# Nanobody side chains at the surface of a YitH acetyltransferase domain

The starting design was a nanobody (VHH) that lay with its CDR3 along a strand of the target, a YitH acetyltransferase (GNAT) domain-containing protein from Cyanobacteriota.

Target sequence: MLSETHYSLRSRQDGQYLVARLRKGETETPAQYILLFKESYDALSYLNAHARDLANNFAVETLSGTQLKSLMQRWGFQGIGLVTEPLEPRVQFLVYERGFNL

Starting design: AVQLQASGGGFVQPGGSLRLSCAASGFTFSDDNTGWFRQAPGKEREFVSAINADDGRTYYADSVKGRFTISRDNSKNTVYLQMNSLRAEDTATYYCAAFRFDLELKSVDFYWGQGTQVTVSS

The predicted pose of the binder on its target:
């Protein structure tokens, strides 16, 4: 399912990826999920709808399945936050356990 | 500290109704997008419904459209989910959530409370 190419948003300023942070109660460290989009225009729509002040600070980065696997291992994200309806306030959270396909 | 308290779950027969409530402390629902998610055992957490802070627009998953209604009472700082025509597949732990963009952390922050169990069974 996640072997296909996806799009992410990466800060032009410090190179950090836009993430979703999940806070369950008052735990000490929130889990971080990299936000991914099916199309580049979905990523741009998401910025304009929810973070217009940041729109110029992010670039759309294309991630192949191989690049995503490498990224998850190096950056330590707990999973991905898949956004298929960028104008809606919803995210599908998928936990990364092993391999590329969650 | 931000706390969300979901309540109103229980056992109900198919076709029945329940009303879930979510009370918040440490923030104001009128300032944040809020919504409901659910998780059945062995499944991923899924979106159920949301209400926008700015214009009060509501959103629903296709599986609950026409059966569930989200609403907000800002005077009580409480969000509700009215669930009608319940089905066995609606059985799950229901979580209320608030979410906002944090410009300094470059993140979308999701705040969850403890969930409330809804069981639909004969």
């Amino acid at each position: 399912m996640l072997s296909e190419t996806h799009y992410s948003l990466r800060s032009r300023q410090d190179g950090q990826y836009l993430v979703a942070r999940l806070r369950k109660g008052e735990t000490e460290t929130p889990a971080q999920y990299i936000l991914l989009f099916k199309e580049s225009y979905d990523a741009l729509s998401y910025l304009n709808a929810h973070a217009r002040d940041l729109a110029n600070n992010f670039a759309v980065e294309t991630l192949s399945g191989t690049q995503l696997k490498s990224l998850m291992q190096r950056w330590g994200f707990q999973g991905i936050g898949l956004v298929t309806e960028p104008l809606e306030p919803r995210v599908q959270f998928l936990v990364y356990e092993r391999g590329f396909n969650l | 500290a931000v706390q969300l308290q979901a309540s109103g779950g229980g056992f109900v027969q198919p076709g029945g109704s329940l009303r879930l409530s979510c009370a918040a402390s440490g923030f104001t629902f009128s300032d944040d997008n809020t919504g409901w998610f659910r998780q059945a055992p062995g499944k991923e957490r899924e979106f159920v419904s949301a209400i926008n802070a700015d214009d009060g627009r509501t959103y629903y998953a296709d599986s609950v459209k026409g059966r569930f209604t989200i609403s907000r009472d800002n005077s009580k700082n409480t969000v509700y989910l009215q669930m009608n025509s319940l089905r066995a597949e609606d059985t799950a732990t229901y979580y209320c959530a608030a979410f906002r963009f944090d410009l300094e952390l470059k993140s979308v922050d999701f705040y969850w409370g403890q969930g409330t169990q809804v069981t639909v069974s004969s």

All structures and outcomes here come from computed predictions of the interface, not from measurements. Numbering is sequential along each chain and follows no antibody scheme.

Binder V108, F110 and W112 made backbone hydrogen bonds along the target strand carrying V19, R21 and R23. Earlier in CDR3, F101 and L103 reached target Y46, H50 and L54, while binder F47, Y59 and F99 met the target loop from E88 to R90. Each round was compared with the baseline, the best design up to that point.

## The paired strand and its flanks

Round 1 made the swap F110W in CDR3, where the phenylalanine lay against target A20, L22, V91 and F93. It was predicted to be harmless but no help, and the baseline stood. Tryptophan kept the backbone bonds and most of the packing, though not with A20, so the larger ring apparently added little.

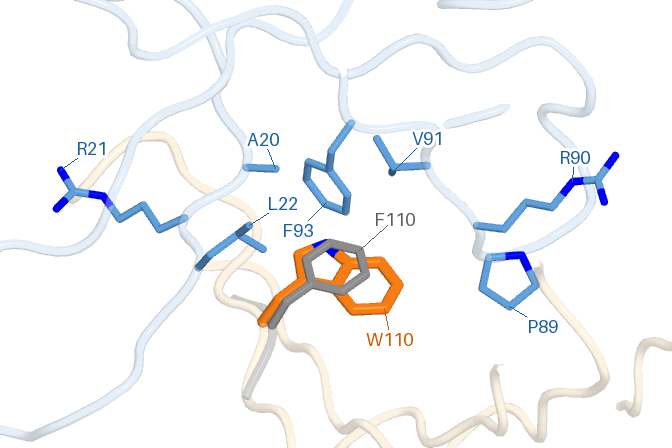
F110W beside target A20, L22, V91 and F93, with the old side chain in gray, the new one in orange and target residues in blue. Throughout, dashed lines are the polar contacts of just the one model drawn; the text counts only contacts that most of the models share.

Round 2 tried V108F, at a valine whose backbone paired with target V19 and R21. Predicted binding was about the same, and valine stayed. The new ring reached target A20, L35, Y46 and H50, while binder F101 left Y46 and H50 for L18 and L54. One ring may simply have taken over the other's job.

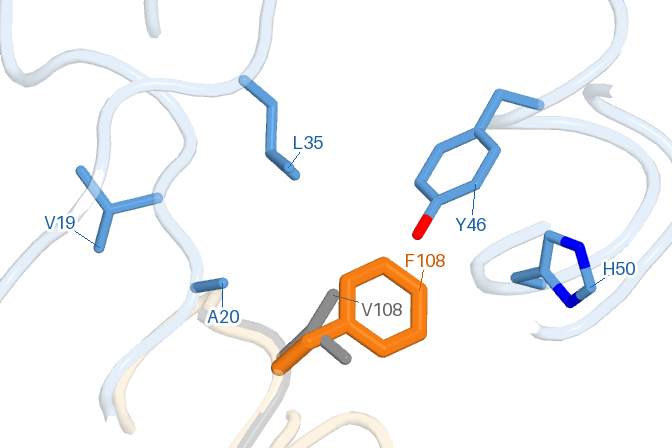
V108F among target V19, A20, L35, Y46 and H50.

In round 3, A50G removed a CDR2 methyl group that only grazed target P89. The swap was predicted to be neutral and was not kept. The pose shifted, bringing binder F99 against target H50 and binder F101 against target L18 and L54, with no evident net benefit.

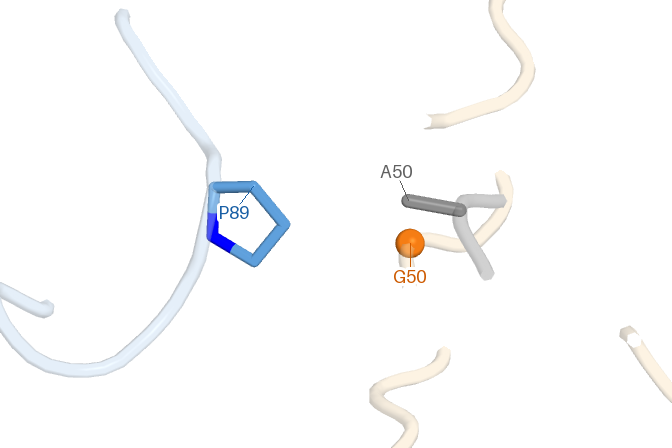
A50G next to target P89.

Round 4 introduced F101P, replacing the CDR3 ring that rested on target Y46 and H50. This was predicted to impair binding, and phenylalanine remained. No reliable pose emerged, but proline both removes aromatic surface and restricts the backbone, and either could have disturbed the loop.

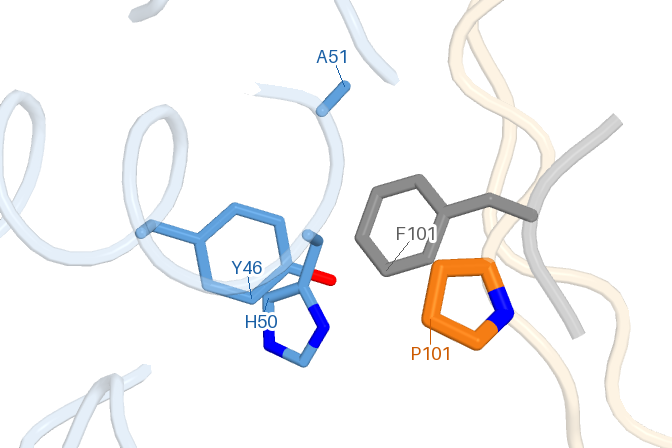
F101P near target Y46, H50 and A51.

Binder S107, which sat against target V19 and R21, was changed in round 5 by S107W. The swap was predicted to destabilize the complex and was dropped. The variant could not be placed with confidence; there may have been too little room for tryptophan beside the paired backbones.

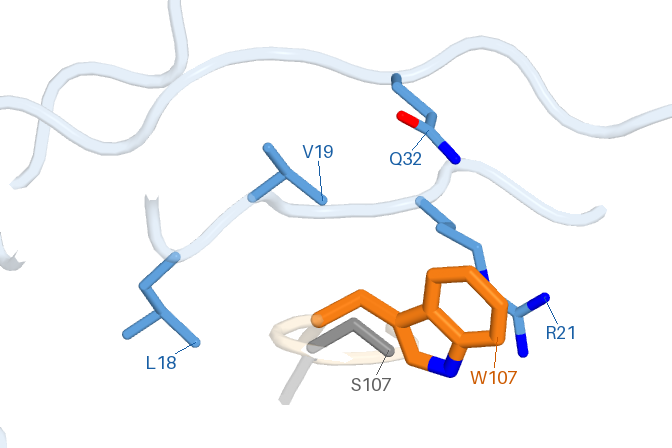
S107W with target L18, V19, R21 and Q32.

Round 6 tested D109Y, at an aspartate that formed a salt bridge with target R21. Tyrosine was predicted to be harmful, so the starting design remained the baseline. The binding geometry was uncertain, though losing a negative charge beside target R21 and R23 was a plausible cause.

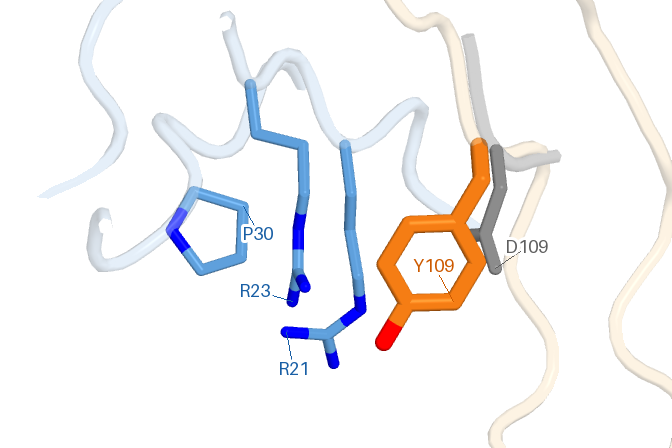
D109Y near target R21, R23 and P30.

Round 7 applied F110Y to the ring lying on target A20, L22, V91 and F93. The swap was predicted to improve binding and entered the baseline. Tyrosine kept the backbone bonds and all of that packing except V91. Binder F37 and W112 now met target F93, and binder K106 traded its salt bridge with target D14 for a hydrogen bond to Q13. The added hydroxyl had no evident partner, so the gain may have come from these surrounding adjustments.

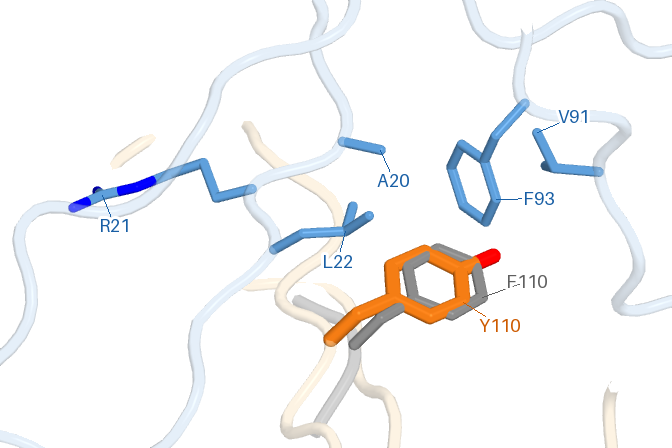
F110Y against target A20, L22, V91 and F93.

## The target loops at P89 and D53

In round 8, F99K replaced the CDR3 phenylalanine that leaned on target P89. It was predicted to destabilize the complex severely and was discarded. No dependable pose was obtained. Aromatic rings pack well against proline, and a flexible, charged lysine was probably a poor substitute.

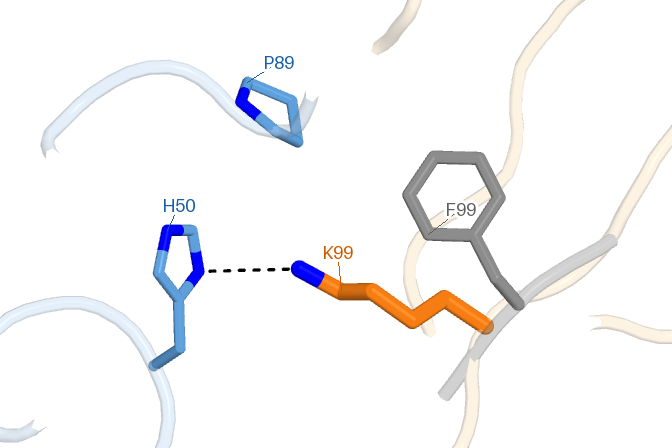
F99K with target H50 and P89.

Round 9 made the swap L103H, at a leucine touching target L54. Histidine was predicted to be helpful and was carried forward alongside Y110. It stayed against L54 and added a hydrogen bond to target D53, while binder V2 gained a backbone hydrogen bond to target E26. A ring able both to pack and to donate a hydrogen bond seemed to suit this partly acidic loop.

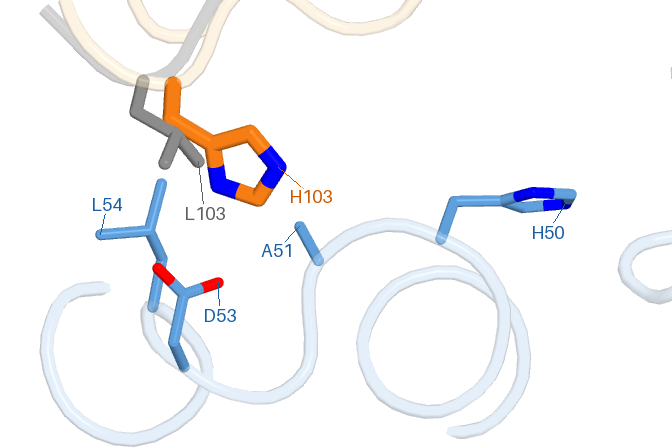
L103H beside target H50, A51, D53 and L54.

## The two faces of the target strand

Round 10 tried Y110W, where the tyrosine contacted target A20, L22 and F93. The swap was predicted to impair binding greatly, and tyrosine stayed. As in round 1, tryptophan kept the backbone bonds and touched L22, V91 and F93 but not A20. Binder V108 reached target Y46, and the bond from binder V2 to target E26 was lost. These changes did not readily explain so large a penalty, although this time the comparison was with tyrosine in a better baseline.

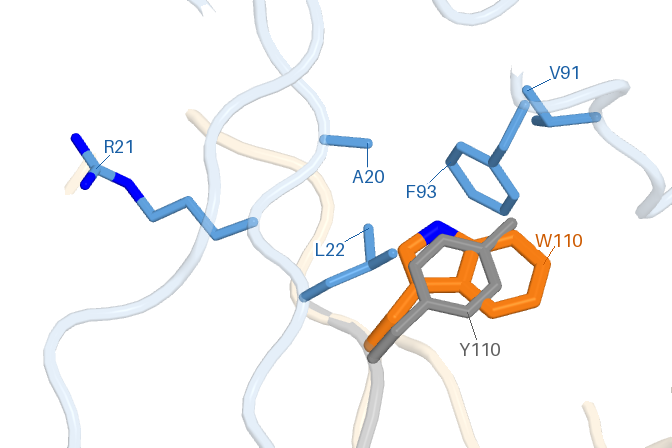
Y110W among target A20, L22, V91 and F93.

Round 11 combined L105F and Y110H. Binder L105 had only brushed target R21, while Y110 lay on target A20, L22 and F93. Together the swaps were predicted to be very harmful, and neither was kept. F105 settled against R21, and H110 kept the backbone bonds but exchanged A20 for V91. Among other shifts, binder N33 gained a hydrogen bond to target H50, and framework residues F37 and E44 left target F93 and L94, respectively. Histidine may have been too polar for this hydrophobic patch, but its effect could not be separated from that of F105.

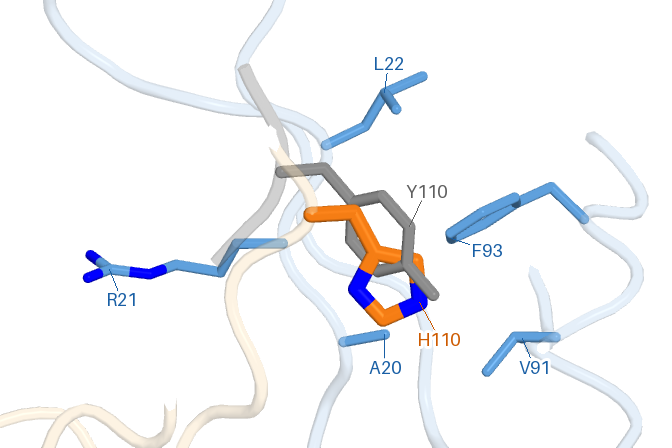
Y110H with target A20, L22, V91 and F93.

In round 12, D109E lengthened an aspartate that, in this baseline, hardly reached target R21. The swap was predicted to stabilize the complex, and it joined H103 and Y110. Glutamate lay along R21 and formed salt bridges with both R21 and R23. Binder V108 also met target A20, though binder V2 lost its bond to target E26. The extra methylene probably brought the charge within reach of both arginines.

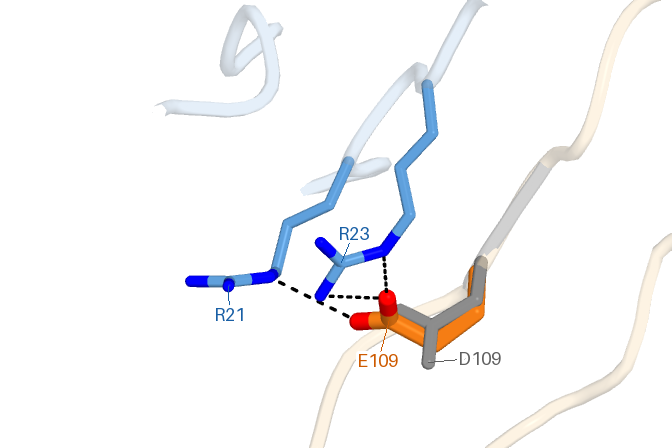
D109E with target R21 and R23.

## Around target P89 and the L22 patch

Round 13 paired F99W with Y110F. Binder F99 had rested on target P89, and Y110 on target A20, L22 and F93. The pair was predicted to improve binding and became the baseline. W99 stayed on P89, F110 regained target V91, and framework R45 added a backbone hydrogen bond to target Q92. A broader ring may have covered the proline better, but this round alone could not assign the credit.

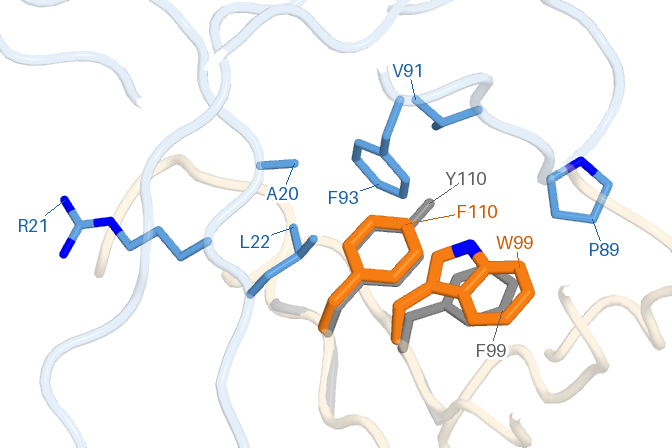
F99W and Y110F with target A20, L22, P89, V91 and F93.

Round 14 tested A50R, at the CDR2 alanine on the fringe of target P89. Arginine was predicted to be highly destabilizing, so alanine remained. The nanobody had no trustworthy placement. Since glycine had been tolerated, the likely difficulty was fitting a long, charged side chain into a small space.

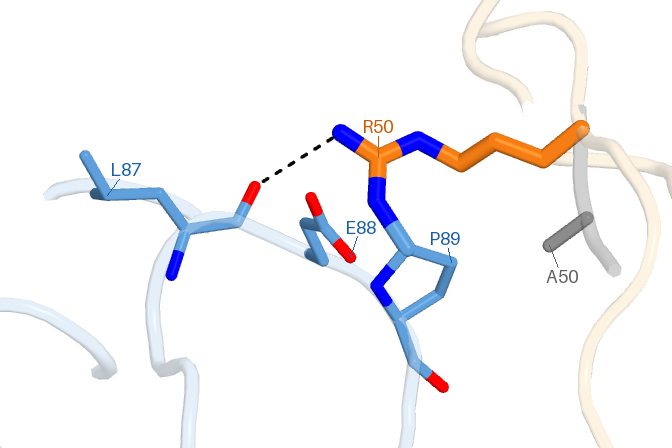
A50R near target L87, E88 and P89.

Round 15 repeated F110Y, now with W99 present and the phenylalanine again touching target A20, L22, V91 and F93. This time it was predicted to leave binding essentially unchanged, and F110 stayed. The V91 contact and the bond from binder R45 to target Q92 disappeared at no clear cost. With the two rings interchangeable here, W99 was the likelier source of the gain in round 13.

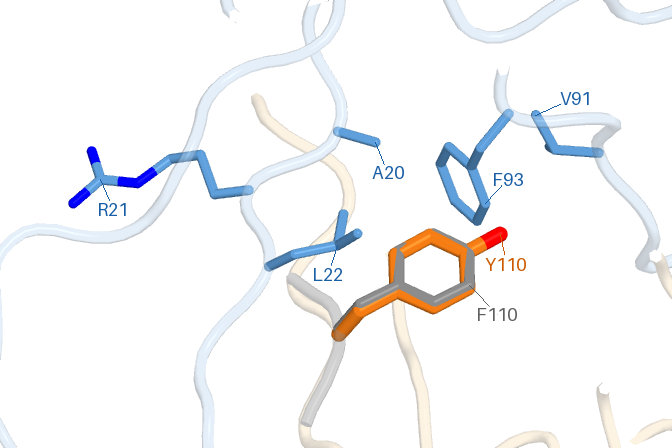
F110Y beside target A20, L22, V91 and F93.

In round 16, F110V removed the ring from the same patch of target A20, L22, V91 and F93. Valine was predicted to impair binding and was not adopted. Its backbone still bonded to target R21 and R23, but its side chain reached only L22, suggesting that it was too short to cover the patch.

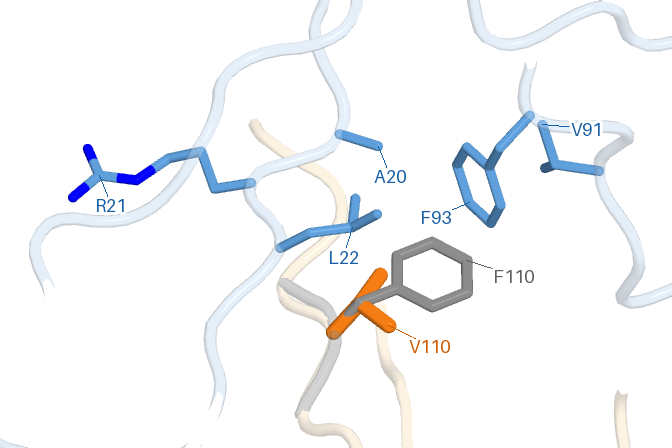
F110V with target A20, R21, L22, V91 and F93.

## The CDR2 rim

Round 17 made the swap D54G, at a binder aspartate with no consistent target contact. It was predicted to be harmless, with no gain, and the baseline was retained. Glycine made no lasting contact either, so the position probably contributed little to the interface.

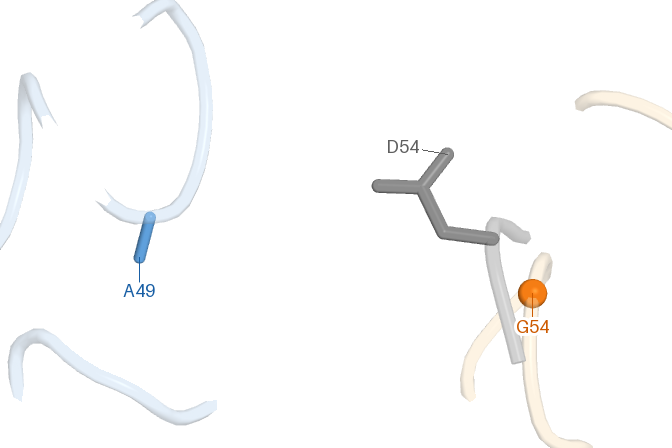
D54G with target A49.

## The interface as a whole

The best design overall came from round 13 and differed from the start by F99W, L103H and D109E. It was predicted to bind far better than the starting design, and its interface was modelled with confidence.

Final design: AVQLQASGGGFVQPGGSLRLSCAASGFTFSDDNTGWFRQAPGKEREFVSAINADDGRTYYADSVKGRFTISRDNSKNTVYLQMNSLRAEDTATYYCAAWRFDHELKSVEFYWGQGTQVTVSS

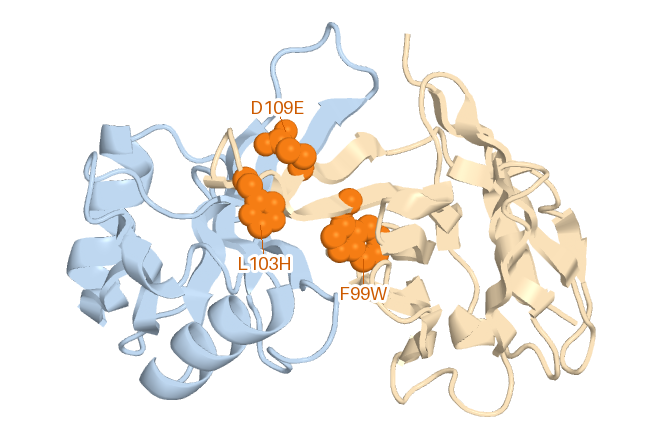
The whole final complex, with the target in pale blue, the binder in pale orange and side chains that differ from the start as orange spheres.

The predictions favored a binder whose backbone at 108, 110 and 112 paired with target V19, R21 and R23. On one face of that strand, they preferred glutamate at binder 109, long enough to reach both arginines. On the other, they favored phenylalanine or tyrosine at binder 110, covering target A20, L22 and F93. On the flanks, they favored a large aromatic at binder 99 against target P89, phenylalanine retained at binder 101, and histidine at binder 103 to hydrogen bond with target D53.

They disfavored bulky replacements for binder A50 and S107, lysine at 99, proline at 101 and tyrosine in place of the acid at 109. At binder 110, valine was predicted to be harmful and tryptophan at best neutral, while histidine remained suspect, having been tried only alongside another swap.